# A nanobody against a DNA-binding protein from Haemophilus parahaemolyticus

Target sequence: MKKWLVTFLLFFSVSALGLESKIISENEVSAYLYHDVTVCGLVKQVKSTAKATYFNLGGIYPNQKVTFLIWAENRLPFLNKFGNLNMLQNKYLCAKGYVSEYKGKPQIVLTATDLLRFTK

Starting nanobody, numbered sequentially along the chain: EVQLVESGGGLVQPGGSLRLSCAASGRTSSLSIVGWFRQAPGQEREFVALIYLNSGATDYSDSAKGRFTISRDNAKNTVYLQMNSLKPEDTGVYFCAATSTDRTDVPYWGQGTQVTVSS

Predicted starting complex, target first:
């Protein structure tokens, strides 16, 4: 009983719940709606507008499987770090964040530059 | 078609203050976001602060929070960076950058102004 209780308590350490972001492809994103994940894949299309820059994976609009979105308010630091964001078309990128849904399509909104990286 | 000119850099002792100005000229009515970036020798250029010209909303790097204030005067087409409690690690060239509603993917850059913080 005493040895069993000590062993059992050690298995419930809060620090053992240190979860890193799960890495998934664009083909898996629909299963992770409303979860924090890292999505990696080929950027098929980049579109920059006055309101936002959109990175579409798994297809071009309106057939993309997921969009990485940078609102215009957050865009200038990304332009500094990555250069012209349109040149990221046909690059493999990873985005870390919460998978939300807009008009039936998964998206990840990027608010800081460390949430977007090249694969590797 | 937009030109940005920084001014107000100089030599200052630790704990001192400087106010940088970024004056915009040309087709300034389409400017939307103006920011400050800095670069020390041998370092990558890093974000310092930005402001939305229409709403006045701001954002700061961790190193700038609590010490630096970005502000605007839309009538003068000028953005300011008030830098207080300056430290030697704030030394570098400070660049103004901007995006516009009709050129969203390539910033306009100023030439930079030198800030040196040393005893």
């Amino acid at each position: 009983m005493k040895k069993w209780l000590v062993t059992f308590l050690l298995f419930f350490s809060v620090s053992a719940l240190g979860l890193e972001s799960k890495i998934i492809s664009e083909n898996e994103v629909s299963a992770y709606l409303y979860h924090d994940v890292t999505v990696c894949g080929l950027v098929k299309q980049v579109k920059s507008t006055a309101k936002a820059t959109y990175f579409n994976l798994g297809g071009i609009y309106p057939n993309q499987k997921v969009t990485f979105l940078i609102w215009a308010e957050n865009r200038l630091p990304f332009l500094n770090k990555f250069g012209n964001l349109n040149m990221l078309q046909n690059k493999y990128l990873c985005a870390k964040g919460y998978v939300s849904e807009y008009k039936g399509k998964p998206q990840i909104v990027l608010t800081a530059t460390d949430l977007l990286r090249f694969t590797k | 078609e937009v030109q940005l000119v920084e001014s107000g850099g100089g030599l200052v002792q630790p704990g001192g203050s400087l106010r940088l100005s970024c004056a915009a000229s040309g087709r300034t009515s389409s400017l939307s976001i103006v920011g400050w970036f800095r670069q020390a020798p041998g370092q990558e250029r890093e974000f310092v602060a930005l402001i939305y010209l229409n709403s006045g909303a701001t954002d700061y790097s961790d190193s700038a929070k609590g010490r630096f204030t970005i502000s605007r005067d839309n009538a003068k087409n000028t953005v300011y960076l008030q830098m207080n409690s300056l430290k030697p690690e704030d030394t570098g060239v400070y660049f103004c950058a901007a995006t516009s509603t009709d050129r969203t993917d390539v910033p306009y850059w100023g030439q930079g102004t030198q800030v040196t913080v040393s005893s």

All structures and binding outcomes here come from computational prediction, and none has been measured experimentally.

## CDR2 and CDR1, facing target residues 72–76

What does Y52→R do in the nanobody's CDR2? The tyrosine lies against the target's A72 and E73 and hydrogen-bonds to their backbone. The substitution is predicted to boost binding greatly, and this variant becomes the current lead. In a shifted pose, R52 keeps the E73 contacts and adds a hydrogen bond to the target's N74, probably helped by its reach and multiple donor groups. The binder's T99 also gains the target's L76, while its T104 leaves the target's T49.

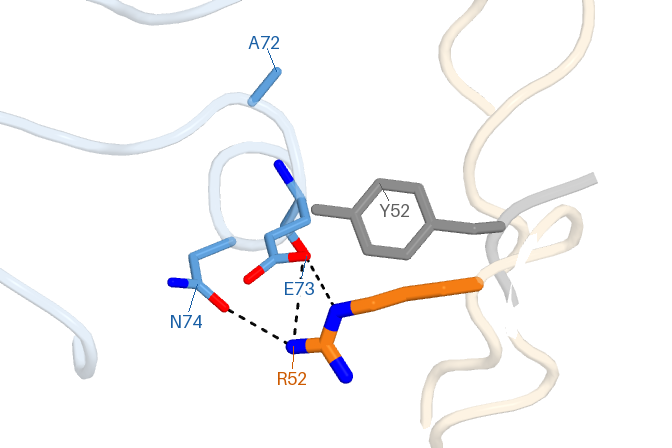
Y52→R near the target's A72, E73 and N74, with the old side chain gray, the new one orange and target residues blue. Each close-up shows one of several predicted models, with close polar atoms joined by dashes; the description keeps to bonds found in a majority of the models.

How does G35→F fare in CDR1, where the glycine only grazes the target's L76? The modelled interface deteriorates sharply. No reliable pose emerges, perhaps because the ring takes space that L76 needs.

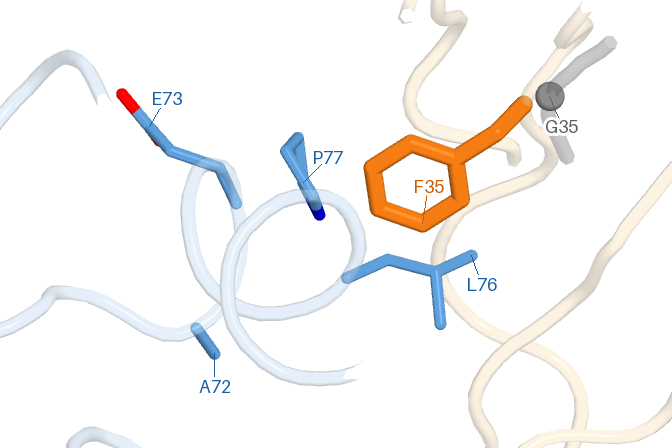
G35→F with the target's A72, E73, L76 and P77.

Can lysine stand in for arginine, which hydrogen-bonds to the target's E73 backbone and N74? R52→K ranks far lower. Lysine still rests against E73 but loses those bonds, suggesting that positive charge alone is insufficient.

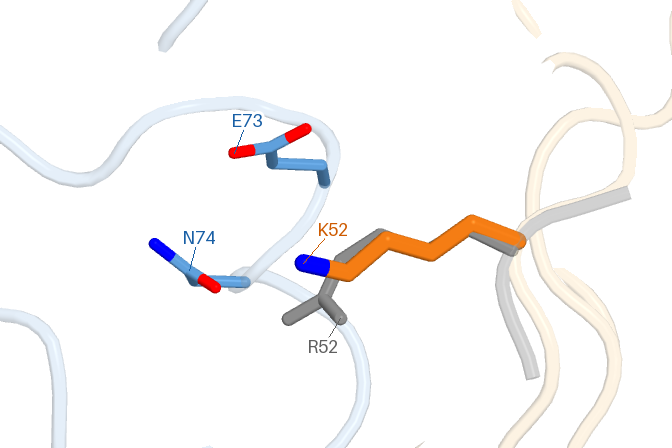
R52→K with the target's E73 and N74.

What about R52→Q together with A97→T and T101→I in CDR3? The old residues respectively bond to the target's E73 and N74, sit against its L76 and brush its A50. The combination is predicted to be strongly deleterious. Without a dependable pose, the cause cannot be traced to any one substitution.

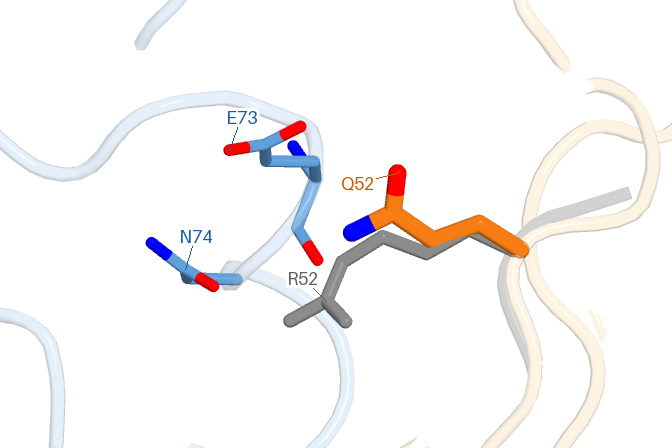
R52→Q overlaid on the earlier pose, with the target's E73 and N74.

Does a flexible, charged side chain suit the glycine's spot at the edge of the target's L76? With G35→K, the modelled interaction gets much weaker. The binder has no convincing placement, and crowding may again be responsible.

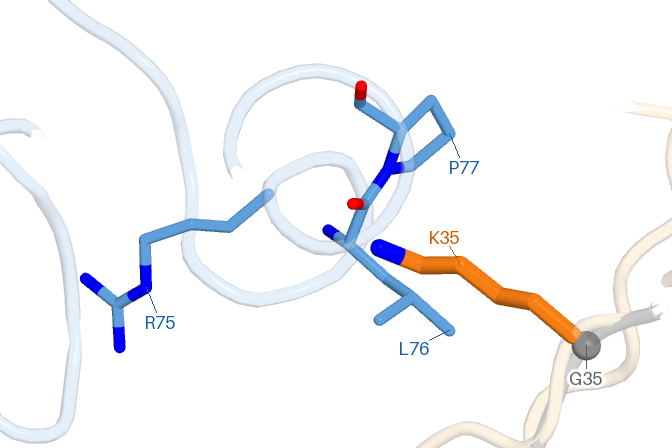
G35→K overlaid on the earlier pose, with the target's R75, L76 and P77.

## CDR3, along the target's helix and residues 48–50

What follows from R52→P, T99→V and T101→S? In the current lead, R52 bonds to the target's E73 and N74, T99 contacts its L76, and T101 skims its A50. This variant ranks lower. V99 keeps L76 and S101 settles against A50, but P52, which cannot donate hydrogen bonds, merely leans on E73. That loss may outweigh the bonds that the shifted pose adds from the binder's S55 and D105 to the target's E73 and N84, respectively.

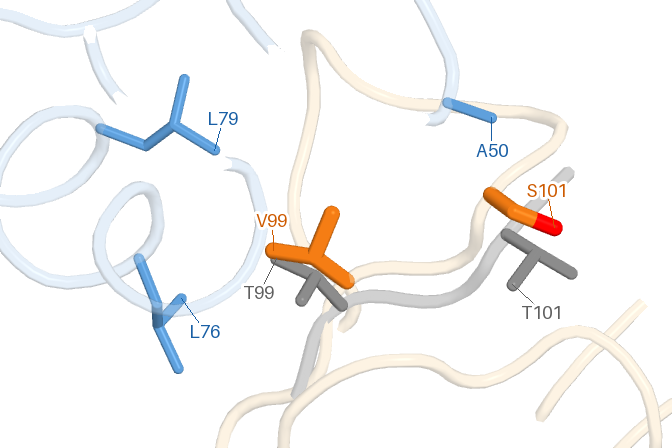
T99→V and T101→S with the target's A50, L76 and L79.

How do I33→V in CDR1 and T99→E and T104→P in CDR3 act together? I33 touches the target's E73 and L76, T99 its L76, and T104 its R75. The modelled interface improves, and all three substitutions carry forward in the current lead. V33 keeps the same partners, E99 forms a salt bridge with R75, and P104 meets the target's T49. Charge pairing is a plausible reason, as is a loop stiffened by proline, but this variant does not separate them.

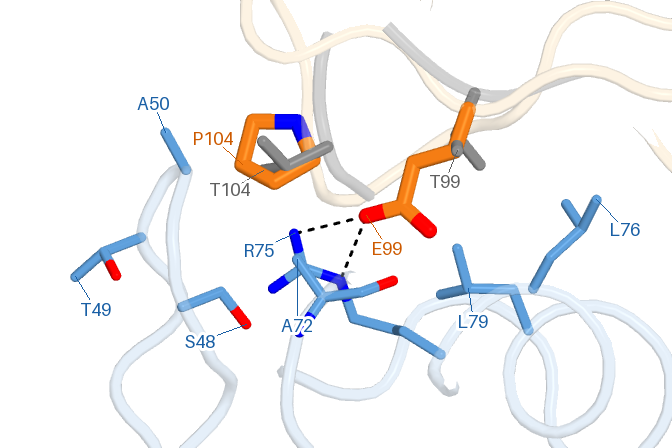
T104→P and T99→E with the target's S48, T49, A50, A72, R75, L76 and L79.

## The surface around the target's L76 and its neighbours

Would G35→L, replacing the glycine's faint contact with the target's L76, suit that hydrophobic neighbour? It is predicted to diminish binding severely. No trustworthy pose is found, which points to space mattering more than matching chemistry.

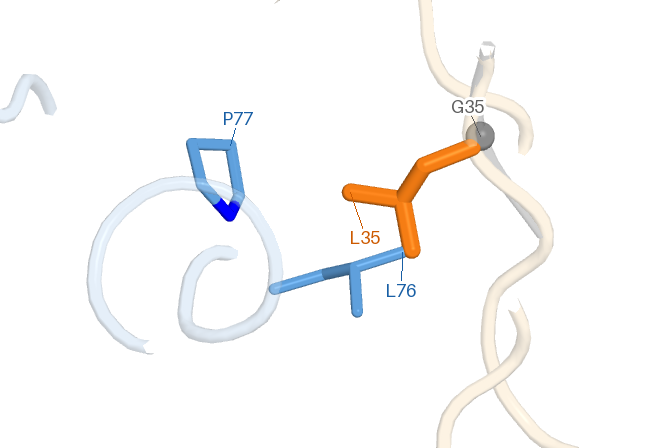
G35→L overlaid on the earlier pose, with the target's L76 and P77.

Does G35→F behave differently in the current lead, where the glycine still just reaches the target's L76? It again ranks far lower. The pose remains uncertain, so the intervening substitutions do not appear to have made room.

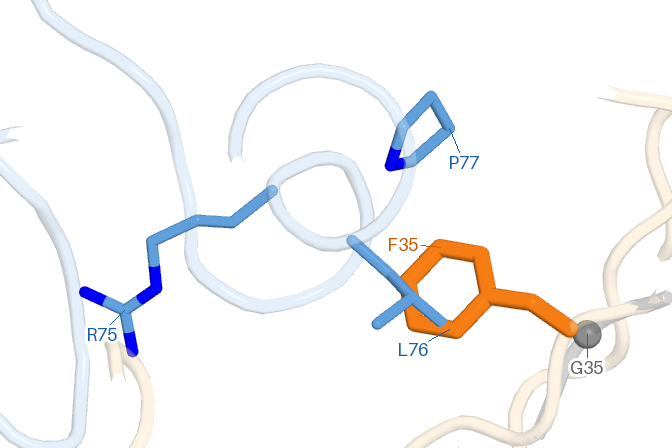
G35→F overlaid on the earlier pose, with the target's R75, L76 and P77.

What happens with R52→K, A98→L and P104→Y? R52 bonds to the target's E73 and N74, A98 is marginally in contact with its L76, and P104 rests on its T49. The modelled interaction gets far weaker. Y104 spreads across the target's S48, T49, A50 and R75, while L98 gains nothing. K52 retains the N74 bond but loses the one to E73's backbone, and the binder's D105 loses its bonds to the target's S48 and N86. Broader contact apparently does not repay these losses.

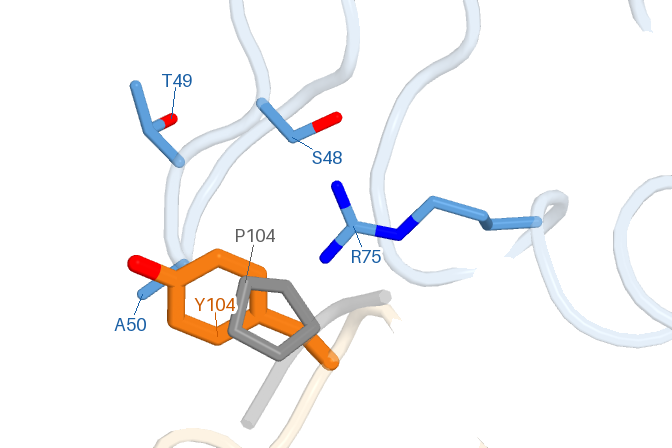
P104→Y with the target's S48, T49, A50 and R75.

How do V34→K, G35→D and A97→T fare? V34 and G35 lie at the fringe of the target's L76, and A97 sits directly against it. Together they are predicted to be highly deleterious. No credible pose results. Larger, more polar groups may be a poor fit around leucine, though their individual effects are unknown.

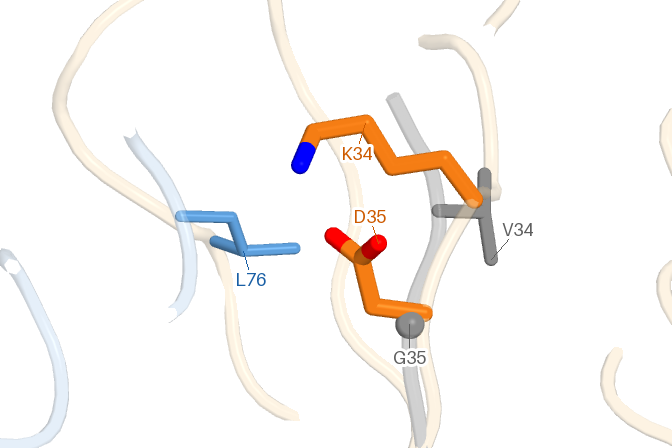
G35→D and V34→K overlaid on the earlier pose, with the target's L76.

## CDR3, facing the target's S48 and N86

Does D105→N matter, given that the aspartate hydrogen-bonds to the target's S48 and N86? The modelled interface deteriorates markedly. The binder adopts another pose, with N105 against the target's A112 and bonded to its T113. Asparagine is similar in size but uncharged and swaps an acceptor for a donor, so the original site probably favors a carboxylate.

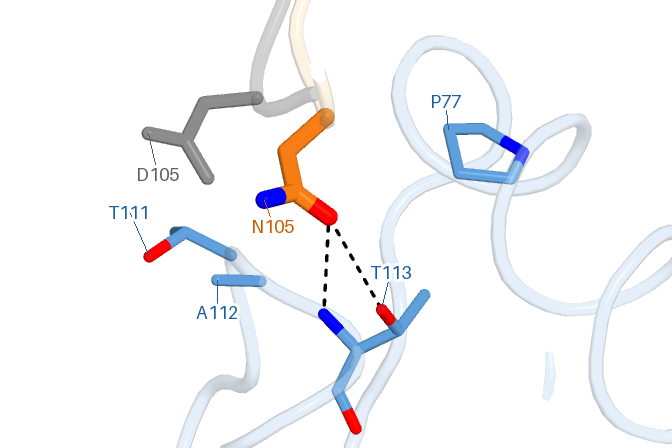
D105→N with the old binder overlaid on the new pose, near the target's P77, T111, A112 and T113.

What of P104→K, D105→E and P107→V? P104 touches the target's T49, D105 bonds to its S48 and N86, and P107 covers its L76 and L79. This variant ranks much lower. In a different pose, K104 has no stable partner, E105 moves to the target's A112 and T113, and V107 meets its P77. Glutamate's extra length or the loss of both prolines could be responsible.

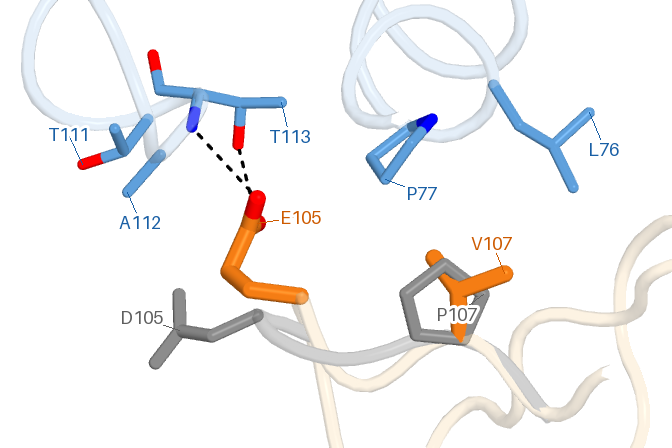
D105→E and P107→V with the old binder overlaid on the new pose, near the target's L76, P77, T111, A112 and T113.

How does the loop take E99→D, P104→F and D105→S? The old residues provide the salt bridge to the target's R75, contact with its T49, and bonds to its S48 and N86. The set is predicted to diminish binding greatly. With no reliable pose, the cause is unclear, though the result fits a need for aspartate at 105.

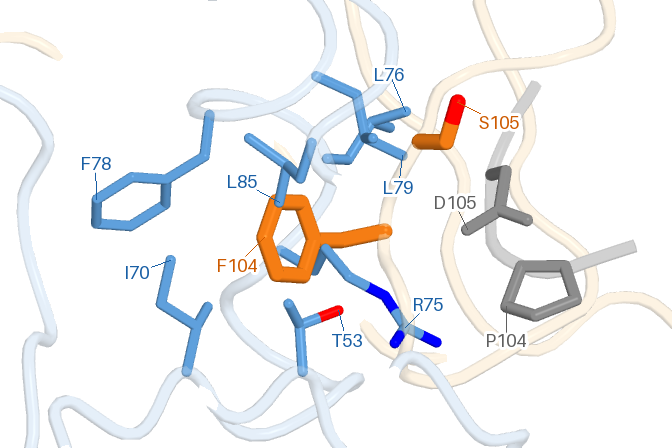
P104→F and D105→S overlaid on the earlier pose, with the target's T53, I70, R75, L76, F78, L79 and L85.

## CDR3, facing the target's R75

What does E99→A do alone, replacing the glutamate paired with the target's R75? The modelled interaction gets weaker. The binder takes a different pose, with A99 against the target's L76, P77 and N80. This suggests that the salt bridge helps to set the binder's orientation.

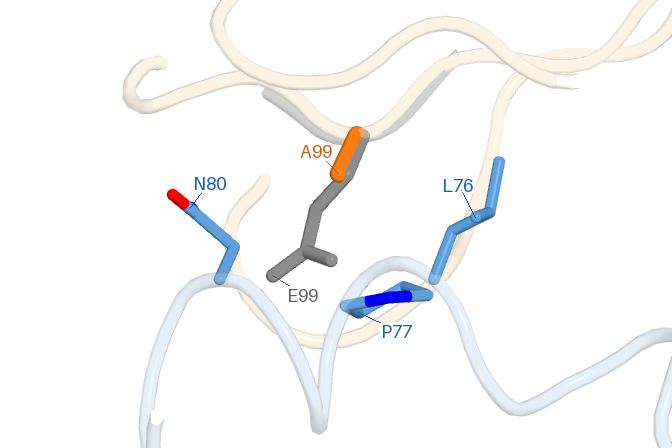
E99→A with the old binder overlaid on the new pose, near the target's L76, P77 and N80.

And D59→E in CDR2 with E99→D and P104→G? D59 grazes the target's N74, E99 pairs with its R75, and P104 lies on its T49. The variant ranks far lower. E59 remains peripheral and D99 keeps the salt bridge, but G104 has no lasting contact and the binder's P107 leaves the target's L76. A shorter acid or a looser loop may disturb the fit even with the charges paired.

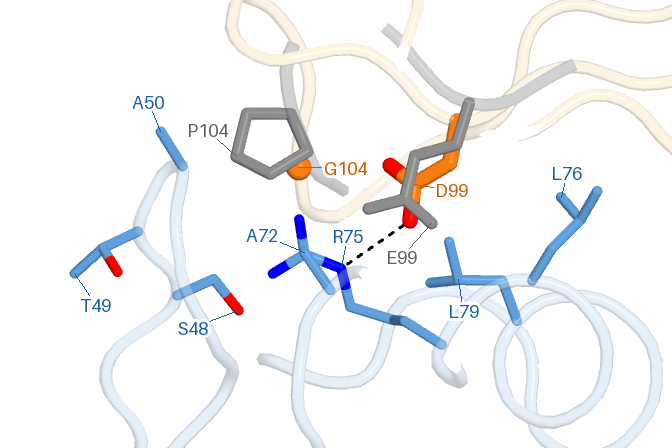
E99→D and P104→G with the target's S48, T49, A50, A72, R75, L76 and L79.

## What this target wants

The best design carries I33→V, Y52→R, T99→E and T104→P. It ranks far higher than the start, and its interface is predicted with confidence.

Its sequence: EVQLVESGGGLVQPGGSLRLSCAASGRTSSLSVVGWFRQAPGQEREFVALIRLNSGATDYSDSAKGRFTISRDNAKNTVYLQMNSLKPEDTGVYFCAAESTDRPDVPYWGQGTQVTVSS

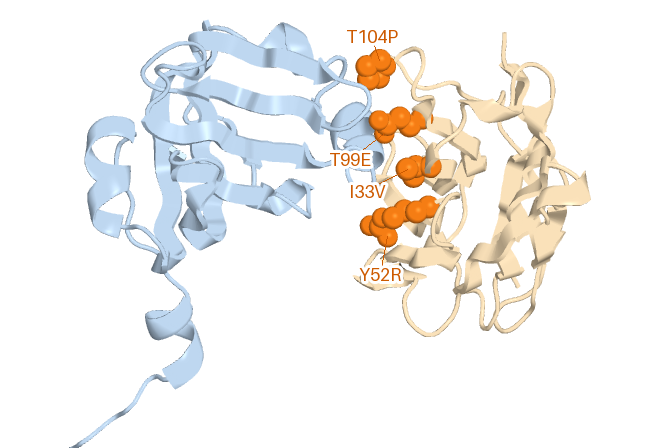
The whole final complex, with the target pale blue, the binder pale orange and side chains that differ from the start as orange spheres.

The predictions favor a hydrophobic surface over the target's L76, P77 and L79, supplied by the binder's V33, F37, F47, L50, A97 and P107. The framework's R45 hydrogen-bonds to the target's N80, and the binder's W109 rests against that same residue. The framework positions were not varied, so their role is inferred from contacts alone.

Around this core, the predictions favor arginine at binder position 52 for the target's E73 backbone and N74, glutamate at 99 for its R75, and aspartate at 105 for its S48 and N86. Proline at 104 appears to suit the target's T49, although it was never tested alone.

They argue against replacing the binder's G35 with bulky or charged residues beside the target's L76. They also caution against assuming that similar side chains are interchangeable: R52→K and D105→N are each predicted to diminish binding sharply.